A lone tyrosine, the only aromatic residue of the site, sat at the start of a helix with exposed leucine, alanine and isoleucine side chains. That helix, the following loop and the beginning of the next helix formed the surface presented to an antibody Fv by the target, a phage tail assembly chaperone from Pasteurella multocida. All structures and binding effects here were model predictions, and experiments might show otherwise.

Target sequence: MERLIDHVREEFKLNKPVKNSDATLREHLQAVWEQTGIKPDGLNTPEPPSGLMYLFSYFNELSLSRQYGMVVNPISYSDILAWSILTKVSLAAWEIEVIKQIDIVYLNSQTET

Starting Fv: VH: QVQLVQSGAEVKKPGSSVKVSCKASGGSLSNSLISWVRQAPGQGLEWMGWIIFSKGLTNYAQKFQGRVIITADESSNTAYMELNSLKSEDTAVYYCAKHMDPDSYHFDLADYFVMDIWGQGTMVTVSS VL: DIVLTQTPLSLPVSLGDQASISCRSSQSVEEGSPFNLLHWYLQKPGQSPKLLIYKVSNRASGVPDRFSGSGSGTDFTLKISRVEAEDLGVYFCSQADNDAKITFGAGTKLELK

The prefixes H: and L: mark the binder's heavy and light chains, and target residues have no prefix. Numbering is sequential along each chain and follows no antibody scheme. The starting Fv served as the reference until a mutant surpassed it.

The first mutant changed H:isoleucine 52 to glycine, H:leucine 109 to phenylalanine and L:aspartate 99 to serine. Predicted affinity fell sharply. In the reference, H:Ile52 lay against Leu81 and Ala82, H:Leu109 bridged Leu81 and Ile96, and L:Asp99 grazed Lys88. The mutant could not be placed reliably, but removing one side chain beside Leu81 while enlarging another plausibly spoiled the fit.

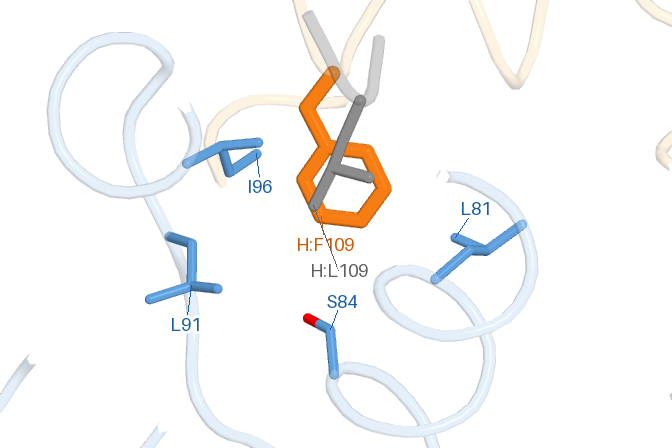
H:leucine 109 to phenylalanine, laid onto the earlier pose, with the old side chain gray, the new one orange, and target Leu81, Ser84, Leu91 and Ile96 blue. Throughout, dashed lines are the polar contacts of just the one model drawn; some don't hold up in repeat predictions, and the text doesn't count them.

With H:proline 102 to phenylalanine, H:serine 104 to aspartate and H:phenylalanine 107 to histidine, predicted affinity fell. These CDR-H3 positions had gathered around Tyr77: H:Pro102 rested on it, H:Ser104 hydrogen-bonded to it through the backbone, and H:Phe107 touched both it and Ile96. No dependable complex emerged, so disruption of this cluster remained an inference.

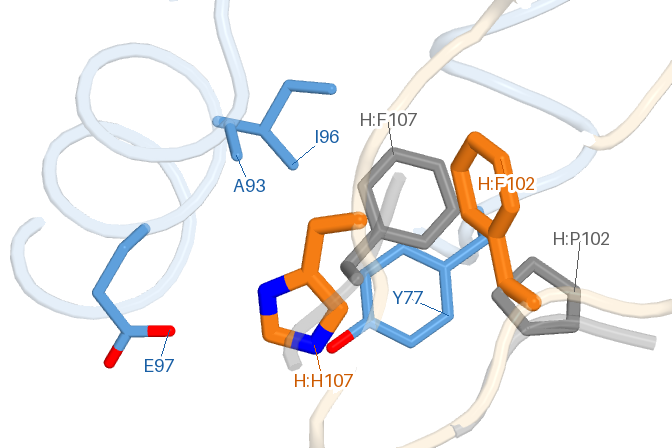
H:phenylalanine 107 to histidine and H:proline 102 to phenylalanine, with Tyr77, Ala93, Ile96 and Glu97.

Changing H:tryptophan 50 to methionine and H:tyrosine 105 to histidine made predicted affinity fall. H:Trp50 had covered Ile85, whereas H:Tyr105 only brushed Glu97. The new arrangement was uncertain, though a flexible methionine may have been a poor substitute for the broad indole ring.

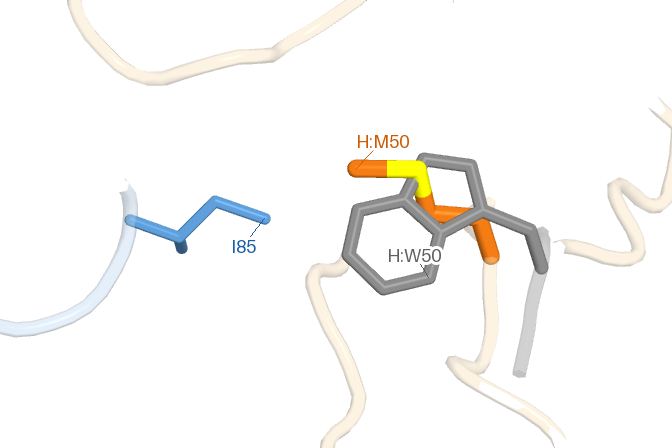
H:tryptophan 50 to methionine, beside Ile85.

The next mutant combined H:serine 54 to asparagine, H:phenylalanine 113 to valine and L:aspartate 99 to glutamate, and its predicted affinity fell. H:Ser54 and L:Asp99 had scarcely reached Ser78 and Lys88, respectively, while H:Phe113 pressed on Leu81. Lost hydrophobic cover was a reasonable explanation, without a trustworthy structure to support it.

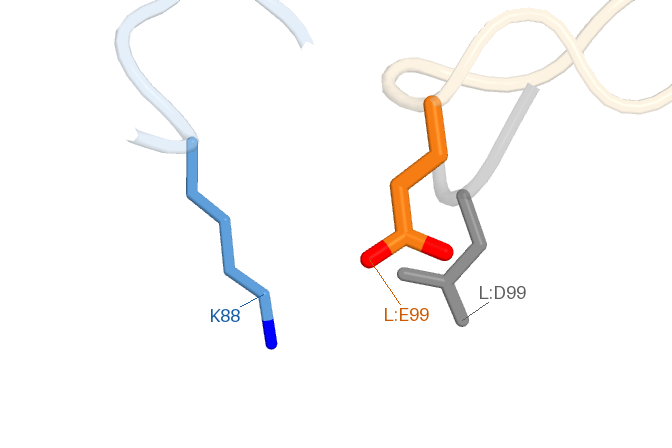
L:aspartate 99 to glutamate, beside Lys88.

After H:asparagine 31 to lysine, H:leucine 109 to tryptophan and H:phenylalanine 113 to valine, predicted affinity fell steeply. H:Asn31 had hydrogen-bonded to Ser78, and the other two positions had met Leu81. The binding mode was unresolved. As with phenylalanine earlier, a ring at H:109 may have been too bulky, but neither was tested alone.

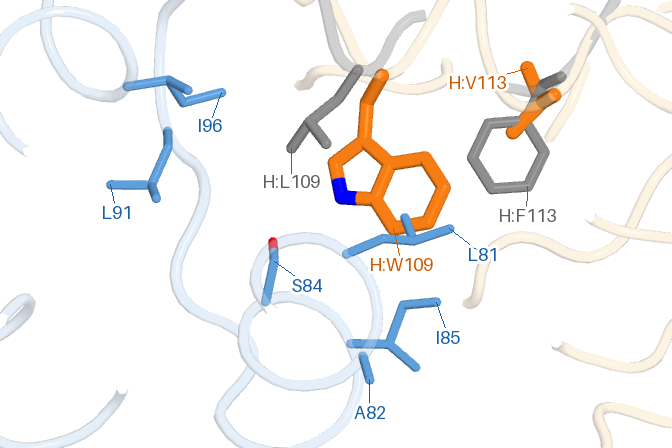
H:leucine 109 to tryptophan and H:phenylalanine 113 to valine, laid onto the earlier pose near Leu81, Ile85, Leu91 and Ile96.

Mutating H:phenylalanine 107 to leucine and L:serine 33 to glycine left predicted affinity about level, and the reference stayed. H:Leu107 only skimmed Tyr77, Ala93, Ile96 and Glu97, and L:Gly33 gave up a faint contact with Ser90. The aromatic ring at H:107 therefore appeared dispensable.

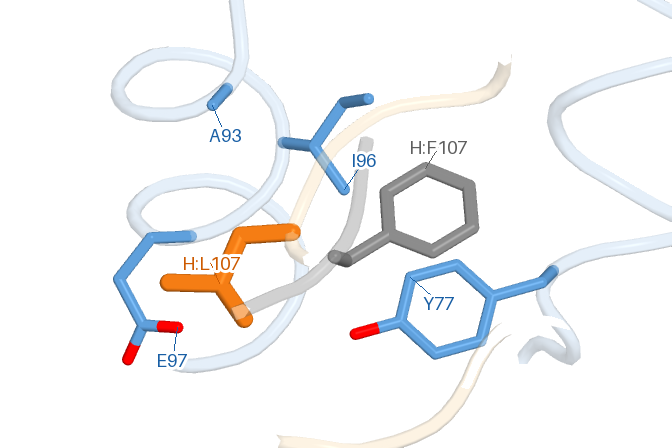
H:phenylalanine 107 to leucine, among Tyr77, Ala93, Ile96 and Glu97.

With H:lysine 55 to histidine and H:phenylalanine 107 to isoleucine, predicted affinity rose, and this mutant became the reference. H:Ile107 preserved the packing against Tyr77 and Ile96. H:His55 settled on Ala82 in place of the lysine's salt bridge to Asp79, and H:Tyr112 gained packing against Ser78. An exposed salt bridge competes with water and may have been worth little, although either mutation could have supplied the gain.

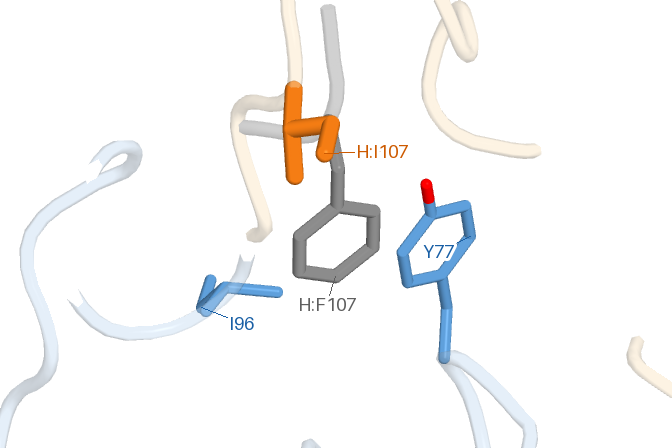
H:phenylalanine 107 to isoleucine, with Tyr77 and Ile96.

Next came H:serine 30 to arginine and L:glutamate 31 to aspartate. Predicted affinity rose again, and both were carried forward. H:30 exchanged a glancing contact with Ser78 for one with Asn73, while L:31 had no lasting target contact in either form. The contacts did not explain this gain.

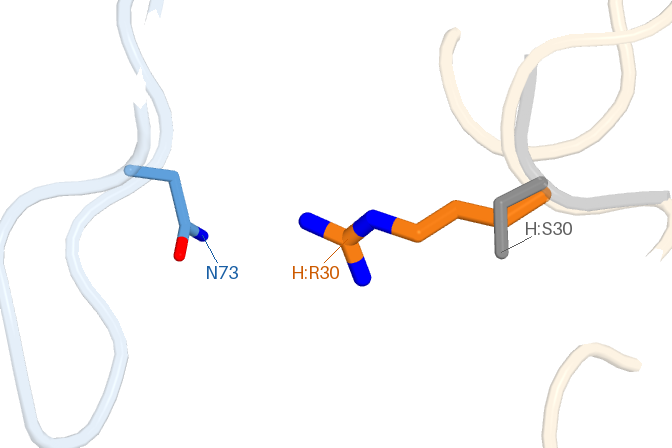
H:serine 30 to arginine, near Asn73.

Combining H:leucine 33 to valine, H:leucine 109 to proline and H:tyrosine 112 to asparagine brought a fall in predicted affinity. All three original side chains had leaned on Leu81. The binder shifted, H:Val33 and H:Asn112 hardly reached that leucine, and H:Pro109 moved to Ser84 and the loop from Lys88 to Ser90. H:Phe113 and L:Phe35 also lost their hold on Leu81, and a salt bridge from L:Asp99 to Lys88 broke. New contacts with Tyr77, Ser78 and Ala93 apparently could not compensate.

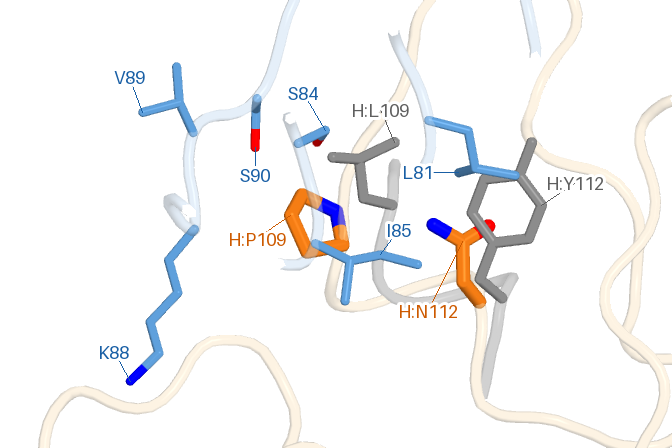
H:leucine 109 to proline and H:tyrosine 112 to asparagine, with the old binder laid onto the new pose near Leu81, Ser84, Ile85 and Lys88.

The mutations H:asparagine 31 to aspartate, H:histidine 99 to glutamate and H:leucine 109 to isoleucine followed. Predicted affinity rose, and all three entered the reference. H:Asn31 had by then only grazed Ser76 and Ser78; in a shifted pose, H:Asp31 lay against Tyr77 and hydrogen-bonded to the side chain and backbone of Ser78. A carboxylate suits the start of a helix, where backbone amides lack partners.

H:Ile109 retained Leu81 and Ile96, added Ser84 and Leu91, and formed a backbone-to-backbone hydrogen bond with Leu91. Its neighbour H:Asp108 now met Ala92 and bonded to the Ala93 backbone, while H:Ile52 reached Ser78. In exchange, H:Pro102 and H:Ile107 lost their packing. H:99 made no steady target contact before or after. The new hydrogen bonds plausibly helped, but no single mutation could be credited.

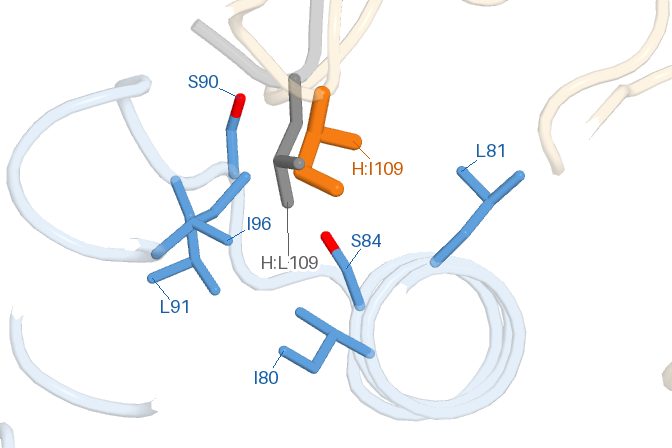
H:leucine 109 to isoleucine, with the old binder laid onto the new pose among Leu81, Ser84, Leu91 and Ile96.

For H:isoleucine 52 to tyrosine with H:aspartate 108 to isoleucine, predicted affinity fell a long way. No convincing complex was obtained. Tyrosine may have crowded the surface of Ser78, Leu81 and Ala82 where H:Ile52 had fitted, and an isoleucine side chain at H:108 could not reproduce the hydrogen bond to Ala93.

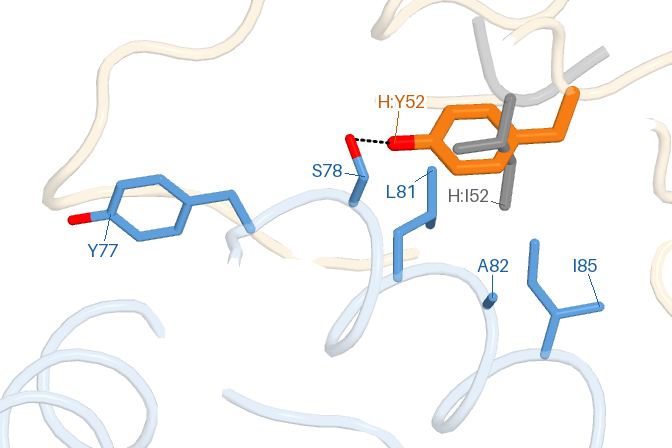
H:isoleucine 52 to tyrosine, with Tyr77, Ser78, Leu81, Ala82 and Ile85.

A mutant carrying H:histidine 106 to leucine and L:proline 34 to valine showed little change in predicted affinity and was not adopted. H:106 moved from Ala93 to Tyr77 and Glu97. L:Val34 still rested on Ser90 but lacked the proline's Lys88 contact and backbone hydrogen bond to Ser90. The effects may have been small, or may have cancelled.

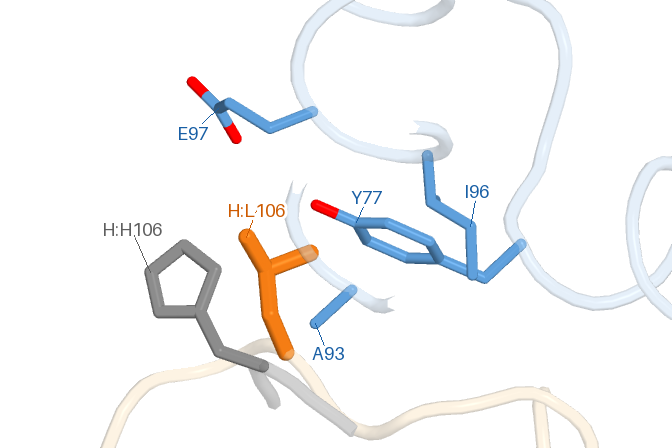
H:histidine 106 to leucine, near Tyr77, Ala93, Ile96 and Glu97.

When H:histidine 55 to valine joined L:proline 34 to asparagine and L:asparagine 98 to glutamate, predicted affinity fell. H:55 traded Ala82 for Ser78, and L:98 remained at the fringe of Lys88. L:Asn34 merely brushed Ser90, suggesting that a looser grip on the target loop contributed.

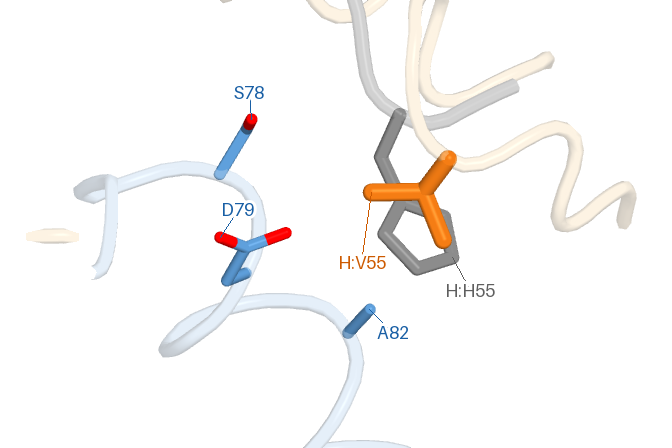
H:histidine 55 to valine, with Ser78, Asp79 and Ala82.

Pairing H:isoleucine 107 to proline with L:proline 34 to leucine produced a large fall in predicted affinity. H:Ile107 had only skirted Ala93 and Ile96, whereas H:Pro107 lay against Tyr77 and Glu97, and H:Pro102 and H:Tyr112 regained Tyr77. However, L:Leu34 kept only faint contacts around Ser90, and H:Asp31 lost both Tyr77 and its hydrogen bonds to Ser78, whose backbone bonded to H:Tyr112 instead. More CDR-H3 packing on Tyr77 seemed a poor return for those losses.

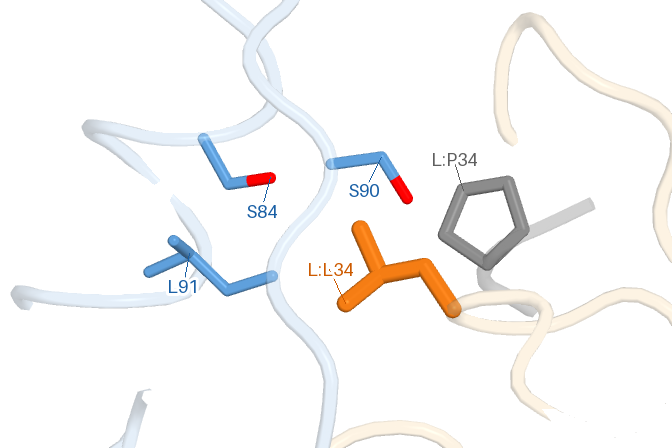
L:proline 34 to leucine, with the old binder laid onto the new pose beside Ser84, Ser90 and Leu91.

Another mutant changed H:aspartate 108 to isoleucine and L:phenylalanine 35 to valine. Its predicted affinity fell sharply. H:Ile108 left Ala92 and Ala93 and just reached Ser90 and Leu91, while L:Val35 lost the ring's contacts with Ile85 and Lys88. H:Ile109 also let go of Leu91, and H:Leu33 of Leu81, so the damage appeared to spread beyond the mutated positions.

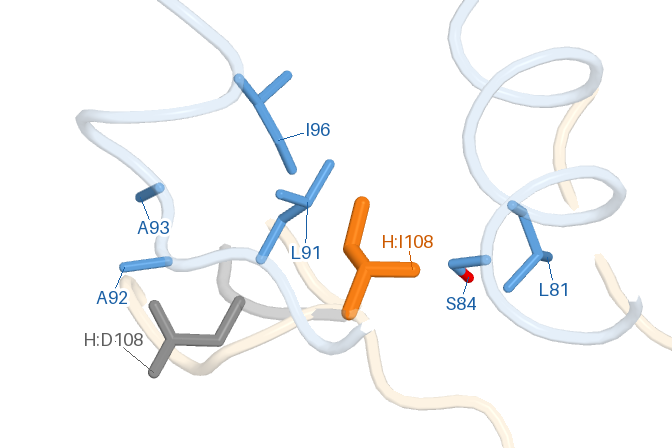
H:aspartate 108 to isoleucine, with Leu81, Leu91, Ala92 and Ala93.

With H:leucine 57 to lysine and L:alanine 100 to leucine, predicted affinity fell heavily. H:Leu57 had covered Ala82 and Leu86, and L:Ala100 had fitted against Ile85. The mutant's placement was uncertain, but a charge on the nonpolar patch or excess bulk beside Ile85 could each have been costly.

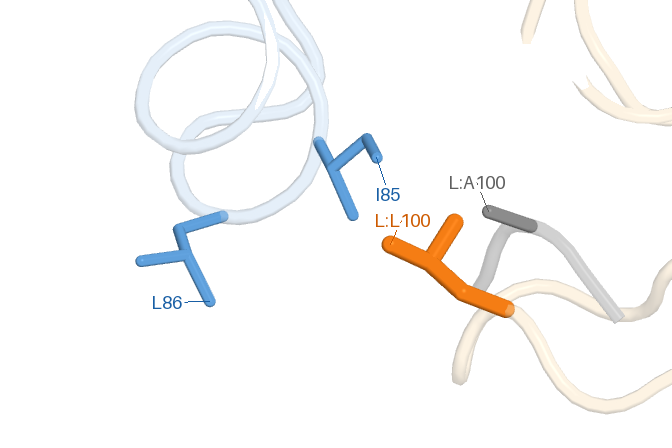
L:alanine 100 to leucine, beside Ile85 and Leu86.

On changing H:aspartate 108 to tyrosine and H:alanine 110 to glutamine, predicted affinity fell far below that of the reference. Neither new residue held a stable target contact. H:Ala110 had only grazed Ser90, but H:Asp108 had engaged Ala92 and Ala93. H:Ile109 again lost its packing and backbone bond with Leu91, suggesting that the aspartate helped align this stretch of CDR-H3.

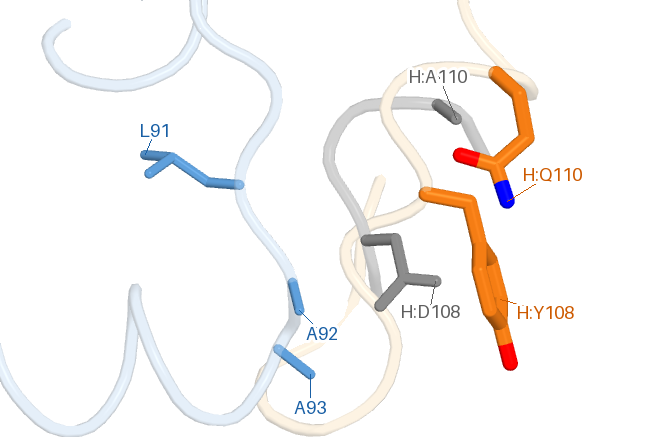
H:aspartate 108 to tyrosine and H:alanine 110 to glutamine, with Leu91, Ala92 and Ala93.

The best design was the reference carrying H:Arg30, H:Asp31, H:His55, H:Glu99, H:Ile107, H:Ile109 and L:Asp31. Its predicted affinity was far above that of the start, and its interface was modelled with moderate confidence.

Final Fv: VH: QVQLVQSGAEVKKPGSSVKVSCKASGGSLRDSLISWVRQAPGQGLEWMGWIIFSHGLTNYAQKFQGRVIITADESSNTAYMELNSLKSEDTAVYYCAKEMDPDSYHIDIADYFVMDIWGQGTMVTVSS VL: DIVLTQTPLSLPVSLGDQASISCRSSQSVEDGSPFNLLHWYLQKPGQSPKLLIYKVSNRASGVPDRFSGSGSGTDFTLKISRVEAEDLGVYFCSQADNDAKITFGAGTKLELK

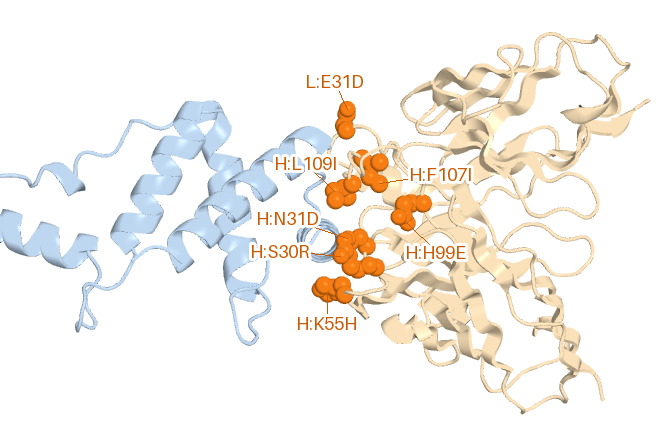
The whole final complex, with the target pale blue, the binder pale orange and side chains that differ from the start as orange spheres.

The predictions favored close-fitting hydrophobic cover over the target's exposed helix: H:Leu33, H:Ile52, H:Ile109 and H:Tyr112 around Leu81; the rings of H:Trp50, H:Phe113 and L:Phe35, with a small L:Ala100, around Ile85; and H:Leu57 across Ala82 and Leu86. They favored polar anchors at the edges, with aspartates at H:31 for Ser78, H:108 for the Ala93 backbone and L:99 for Lys88. A branched aliphatic residue at H:109, its backbone paired with Leu91, and a proline at L:34 held the target loop.

Neither a ring at H:107 nor a salt bridge to Asp79 appeared necessary. Because mutations always came in groups, the cautions remained inferences, but the predictions disfavored aromatics or proline at H:109, glycine or tyrosine at H:52, hydrophobic replacements for H:Asp108, smaller side chains over Leu81 and Ile85, and added charge or bulk against Ile85 and Leu86.